# Reading a mixed-charge surface: a binder for protein P-II

How do you grip a surface that carries both signs of charge, with greasy patches in between? That is the problem posed by this site on the nitrogen regulatory protein P-II from Flavobacteriales. Acidic residues (E11, E13, D15, E32, E39, E57) lie close to two lysines, K14 and K17, while F12, F49 and Y53 offer aromatic surface. A binder must put the right charge opposite each of these and keep its greasy side chains for the greasy spots.

Target, MKLLLITAITEFEKDVKNILVKSGAKSFTYHEVRGFKNEKDSNVLENWFASSYSETESLLFTVFVSAENSVQILEKVKEFNAKQESLSNIHIALVALEEQF

The starting binder is a small helical protein of 92 residues. Its first two helices and the loops beside them face the target, and its third helix lies further along the chain.

Starting binder, SEEREEELEERLKQLMLALRGLIRVSSPEERPTFQAALRSVREVDRAGAPPEEILRVLEDVKRVLAAAKGVPKEAIDEVLKKIEKVVAVLRQ

In the starting model, binder E9 and D45 pair with target K14, and binder K13 pairs with target D15. Binder R20, R39, R42 and R46 face target acids, L17 and M16 sit against the E11 and F12 region, and I23 and R31 lie on Y53. The structures and the binding effects described here are all calculated, and only experiments could confirm them.

Each variant is compared with the parent, the best design so far. A change is carried forward only when the variant is predicted to do better.

## R20K with R46N

What happens to predicted recognition of the target when R20→K and R46→N are made together? In the parent, R20 in helix 1 packs against target I9, E11 and T56 and forms a salt bridge with E11. R46 in helix 2 forms a salt bridge with target E13.

Predicted recognition suffers badly, and the parent stays. The model no longer settles on a trustworthy placement, so there are no new contacts to read. Asparagine has no charge to offer E13, which may contribute, but lysine keeps its positive charge at position 20. The pair cannot tell us which change does the harm.

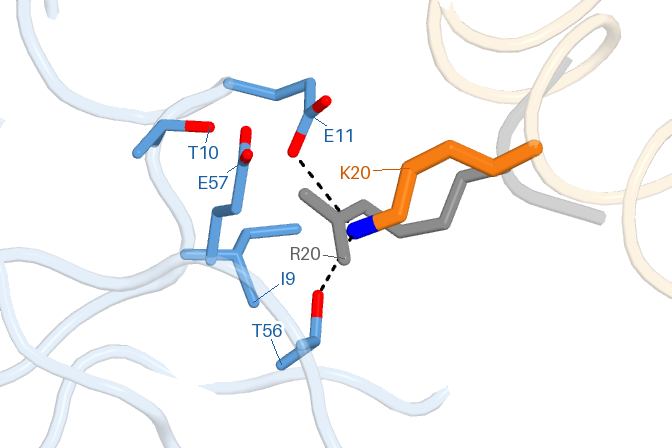
Close-up of R20K, with the old side chain in gray, the new one in orange and target residues, including E11 and T56, in blue. In every panel, a dashed line is a polar contact in that particular model; the description keeps to bonds found in a majority of the models.

## L17E

Is formation of the complex expected to be favoured or disfavoured by L17→E? Leucine 17 sits in helix 1 of the binder, where it packs against target E11 and F12.

Strongly disfavoured, by prediction, so the parent keeps its leucine. Again the model finds no dependable pose. The likely reason is that glutamate swaps a greasy side chain for a negative one beside a phenylalanine and another glutamate, losing a hydrophobic contact and inviting repulsion. Here a single change carries the whole effect.

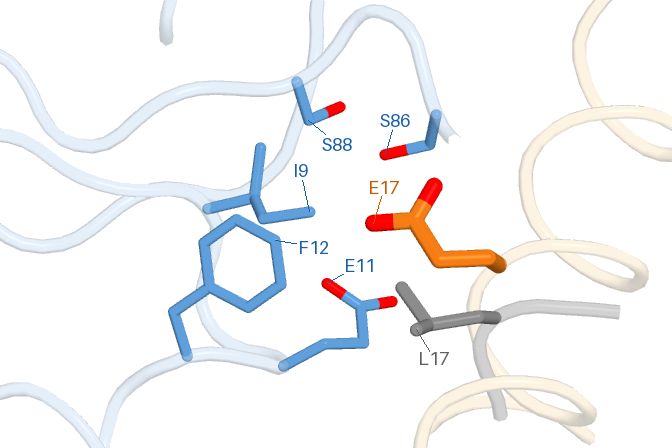
Close-up of L17E near target E11 and F12.

## D45W

Would D45→W be bad news for the predicted binding? Aspartate 45, in helix 2, does two things with target K14: its side chain forms a salt bridge, and its backbone forms a hydrogen bond.

Neither good nor bad, according to the prediction, and the parent is unchanged. Tryptophan gives up the salt bridge, but the backbone hydrogen bond remains and the large ring packs against K14. Elsewhere, binder R46 gains a salt bridge with target E32. Perhaps the ring's broad contact with the lysine, together with that new pairing, makes up for the lost charge.

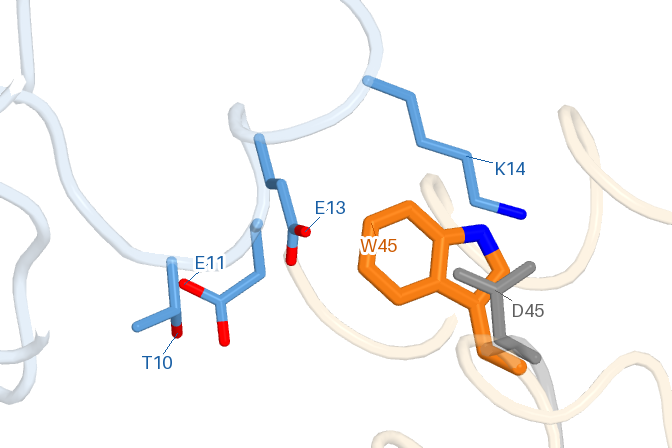
Close-up of D45W near target K14 and E13.

## I23D with R42T

How do I23→D and R42→T, made together, affect how well the binder is predicted to recognise the target? In the parent, I23 in helix 1 packs on target Y53. R42 in helix 2 hydrogen-bonds to target T10 and forms salt bridges with E11 and E57.

Predicted recognition suffers, and the parent stays. D23 has no lasting contact with the target, and T42 only grazes T10. The whole pose shifts, bringing binder K13 onto F12, L17 onto S86 and R46 into a salt bridge with E32, yet these gains do not rescue the variant. A plausible reading is that it loses both a greasy contact and a positive charge facing acids, though the two losses cannot be weighed separately.

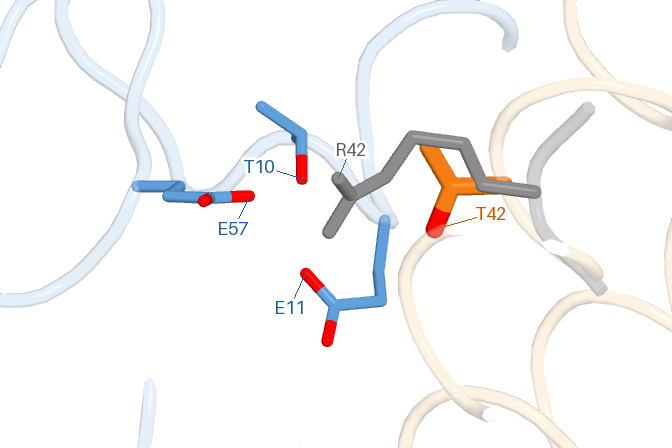
Close-up of R42T near target T10, E11 and E57.

## E9D

Is complex formation likely to be helped or hindered by E9→D? Glutamate 9, in helix 1, packs on target K14 and forms a salt bridge with it. Aspartate carries the same charge on a side chain one carbon shorter.

Helped, the prediction says, and D9 joins the parent. The salt bridge with K14 survives, although the packing around it does not. Binder K13 now also packs on target F12, and R46 gains a salt bridge with E32. The improvement may come from these neighbouring gains, since the contact at position 9 itself is, if anything, smaller.

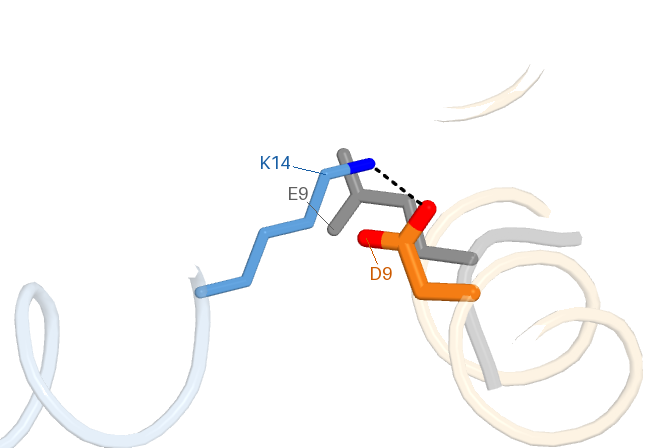
Close-up of E9D near target K14.

## L19I with G48D

Should we expect bad news for binding from L19→I combined with G48→D? In the parent, neither L19, in helix 1, nor G48, in the loop after helix 2, holds any steady contact with the target.

The predicted news is good, and both changes are carried forward. I19 still makes no steady contact, while D48 forms a salt bridge with target K14. A negative charge suits a lysine, so D48 is the more obvious candidate for the gain. That remains a guess, because the two changes are not tested apart.

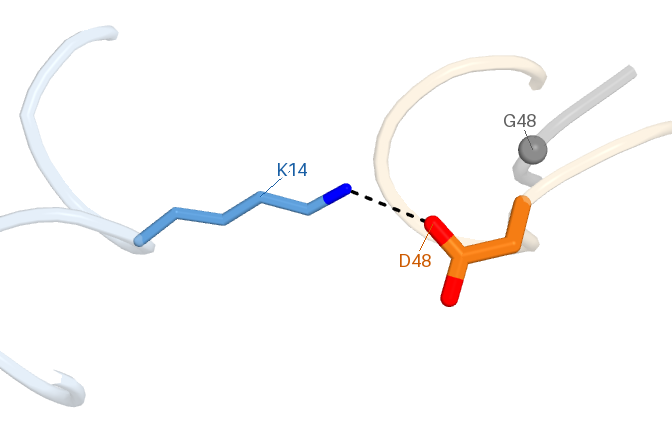
Close-up of G48D near target K14.

## R24I

What does R24→I do to predicted recognition? Arginine 24, towards the end of helix 1, lightly brushes target N47, F49 and A50.

Recognition is expected to stay essentially the same, and the parent keeps its arginine. I24 makes no steady contact, and binder R20 loses its salt bridge with target E11. Little was lost at position 24 itself because little was there, but the contacts do not explain why the change at R20 costs nothing.

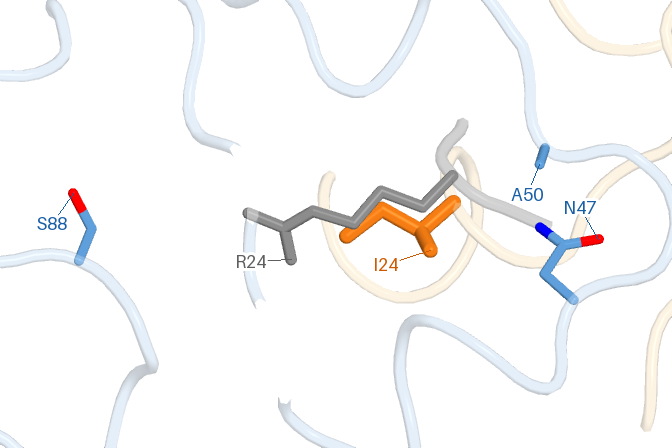
Close-up of R24I near target N47, A50 and S88.

## D48F

Does D48→F favour or disfavour the modelled complex? The aspartate now in the parent forms a salt bridge with target K14.

It disfavours it, by prediction, and D48 stays. Phenylalanine does pack on K14, but it has no charge to pair with the lysine, and binder L17 loses its contact with target E11. The missing charge is a reasonable explanation. It also shows that touching the same target residue is not the same as satisfying it.

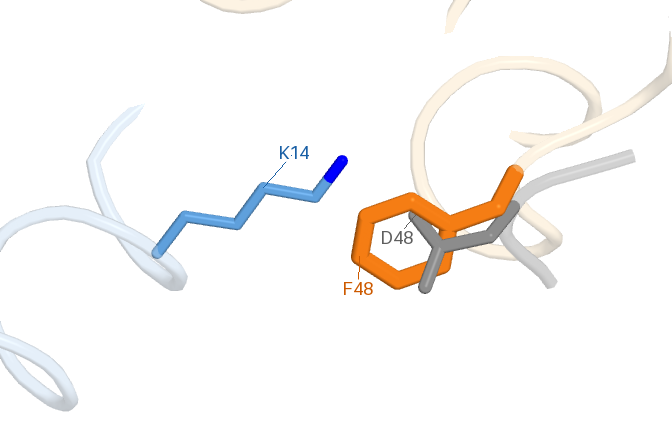
Close-up of D48F near target K14.

## L38K

Is L38→K bad news for the predicted binding? Leucine 38, in helix 2, merely grazes target E11, and target E57 is close by.

No, the prediction is good news, and K38 enters the parent. The lysine forms salt bridges with both E11 and E57. Its neighbours rearrange: binder R20 trades its salt bridge with E11 for a hydrogen bond to T56, R39 packs on E57, and R42 gives up T10 and E11 for a salt bridge with E13. A positive charge between two acids probably suits this spot far better than a leucine with little to touch.

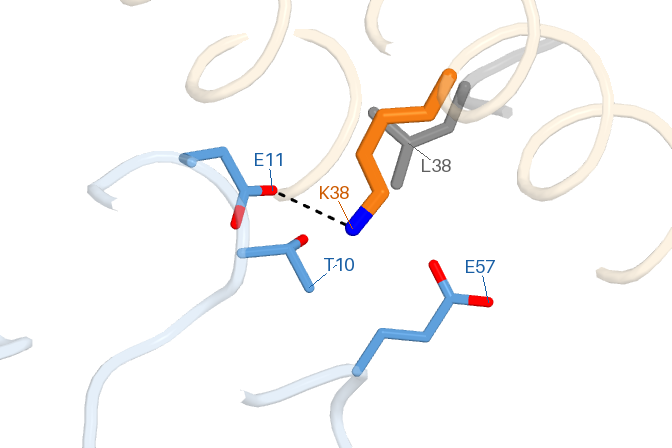
Close-up of L38K near target E11 and E57.

## S27P with R42Y

How is recognition predicted to respond when S27→P and R42→Y are combined? S27, in the loop between the first two helices, packs on target F49. R42 now packs on target T10 and forms salt bridges with E13 and E32.

It looks essentially the same, and the parent stands. P27 still packs on F49. Y42 packs on T10 and E13 and hydrogen-bonds to E13. Around it, binder R20 regains its salt bridge with E11 but loses its hydrogen bond to T56, while R39 swaps E57 for E32. Tyrosine is aromatic yet can still hydrogen-bond, which may be why it can stand in for the arginine here.

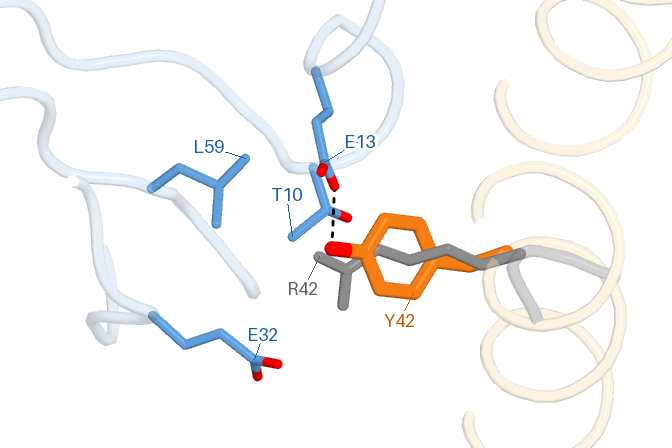
Close-up of R42Y near target T10, E13 and E32.

## R31A with R46I

Would R31→A and R46→I together favour or disfavour the predicted complex? R31, at the start of helix 2, packs on target Y53. R46 packs on target E13 and forms a salt bridge with it, though its positive charge also lies near target K17.

They strongly disfavour it, on the model's account, and neither is kept. A31 still touches Y53, but I46 only skims K14, and binder D45 loses all its contacts with K14. Isoleucine cannot pair with E13, which probably matters, although the part played by R31→A is not separated out.

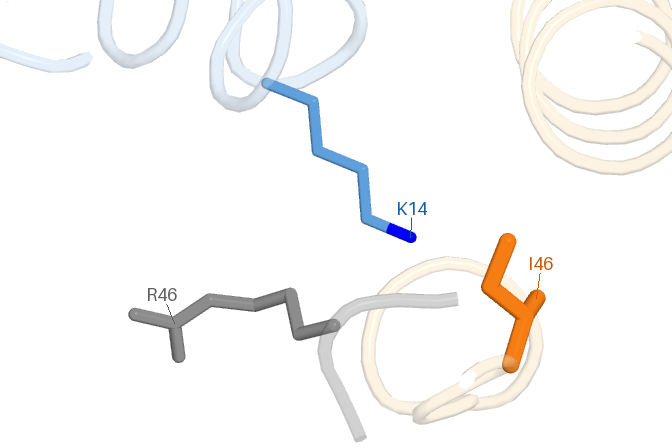
Close-up of R46I near target K14, with the old binder laid onto the new pose.

## E5Q with R24K

Are E5→Q and R24→K, made together, bad news for binding? E5, early in helix 1, makes no steady contact with the target. R24, in the current parent, forms a salt bridge with target E39.

Neither bad nor good, the prediction suggests, so the parent is unchanged. Q5 lightly touches K14, and K24 loses E39 and only brushes Y53. The E39 salt bridge seems to count for little, in keeping with the neutral result for isoleucine at position 24 earlier.

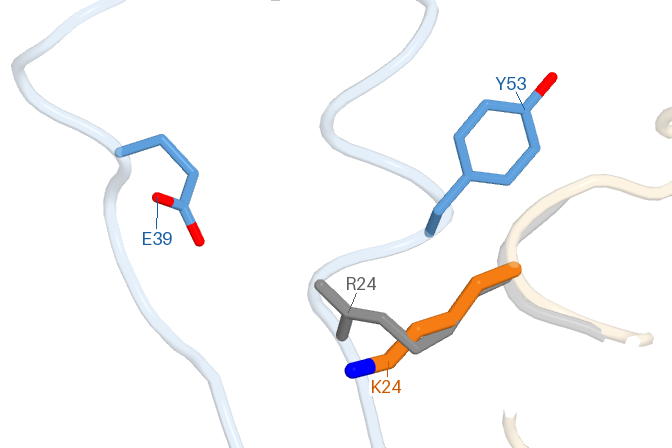
Close-up of R24K near target E39 and Y53.

## S27P

What does S27→P do to predicted recognition by itself? As before, the serine packs on target F49.

Recognition is again expected to be essentially the same, and serine stays. P27 keeps the contact with F49. Since the contact survives either way, an unchanged result makes sense.

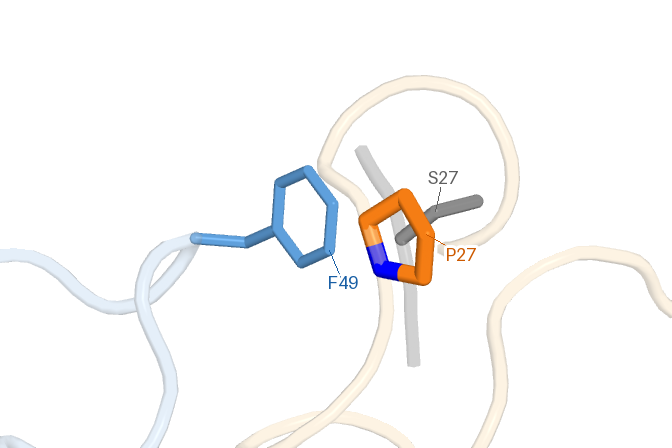
Close-up of S27P near target F49.

## L55R

Is the complex expected to form more or less readily with L55→R? Leucine 55 is in helix 3 and has no steady contact with the target.

Neither, according to the prediction, and the parent stands. R55 makes no steady contact either. A new charge has little to act on when no target residue is near.

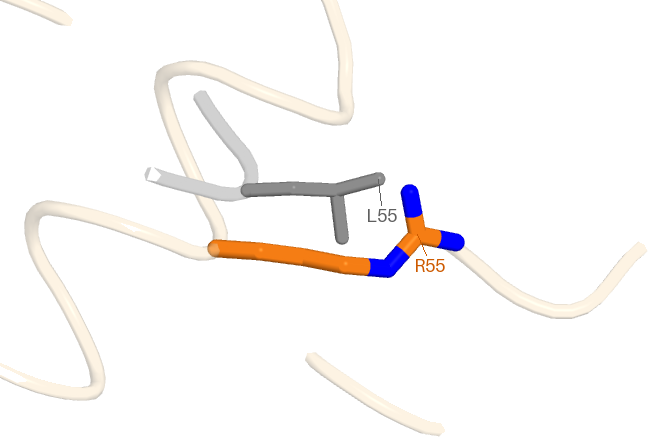
Close-up of L55R, where no target residue is close enough to be drawn.

## E52A

Is losing a charge through E52→A bad news for binding? E52 is also in helix 3, without steady target contact.

The predicted answer is neither bad nor good, and E52 remains. A52 makes no steady contact, so the interface has no obvious reason to notice.

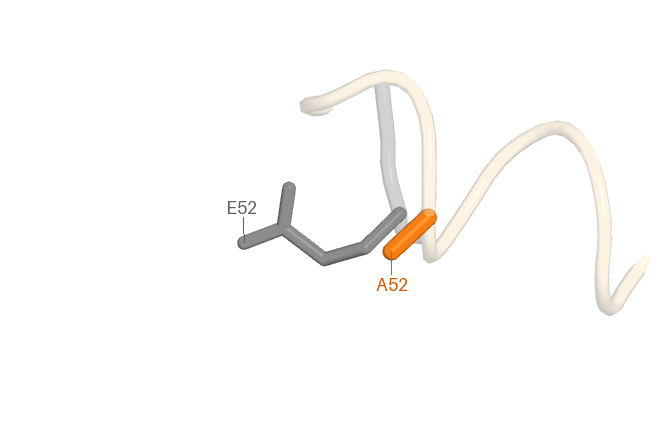
Close-up of E52A, where no target residue is close enough to be drawn.

## D9E

How does D9→E, which restores the original glutamate, affect predicted recognition in the present parent? D9 packs on target K14 and forms a salt bridge with it.

Recognition looks essentially the same, so D9 stays. E9 makes the same two contacts, and binder Q35 gains a hydrogen bond to target Y53. Aspartate was predicted to be better in the earlier parent, so its advantage seems to depend on the surroundings. Either acid can pair with the lysine.

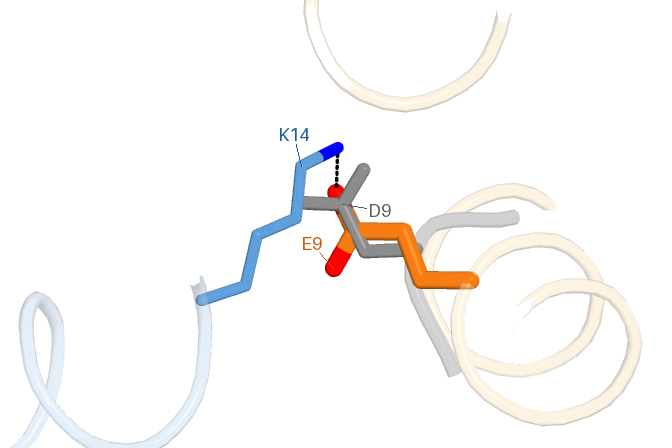
Close-up of D9E near target K14.

## The best design

The best design carries E9→D, L19→I, G48→D and L38→K, and is predicted to bind far better than the starting binder.

Final binder, SEEREEELDERLKQLMLAIRGLIRVSSPEERPTFQAAKRSVREVDRADAPPEEILRVLEDVKRVLAAAKGVPKEAIDEVLKKIEKVVAVLRQ

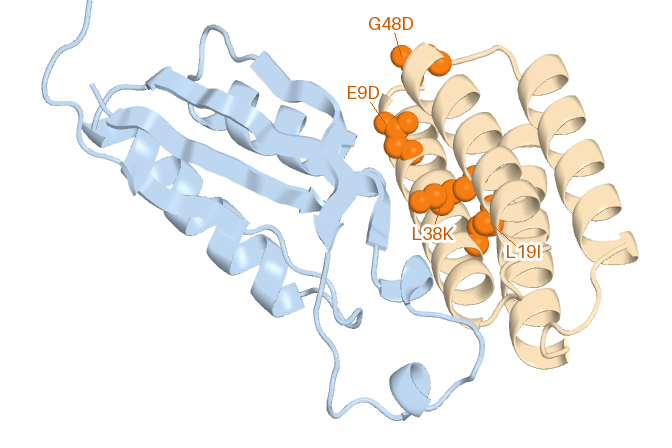
The whole final complex, with the target in pale blue, the binder in pale orange and the side chains that differ from the start as orange spheres.

## What this target wants from a binder

The predictions favour matching charge to charge. Target K14 wants acids around it: D48 is predicted to beat phenylalanine, and position 9 accepts aspartate or glutamate. Position 45 is more forgiving, since tryptophan does as well there as aspartate.

The acids E11, E13 and E57 want positive partners. K38 is the clearest case, improving on leucine in a single change. Arginine at 20 and 46 looks worth keeping, because every variant that alters either one by substitution is predicted to fare far worse, but each of those variants carries two changes, so the doubt remains. At 42, arginine and tyrosine both appear to serve. Threonine appears only in a poorer variant, alongside I23→D.

The greasy contacts need protecting too. L17, beside E11 and F12, should stay hydrophobic, and a negative charge there is the clearest thing to avoid. Keeping I23 on Y53 is sensible but not proven separately. At 27, serine and proline serve F49 equally well.

Positions 24, 52 and 55 tolerate the changes tried, so they offer freedom rather than grip. The broader lesson is to ask what each target residue needs, and not merely whether something touches it.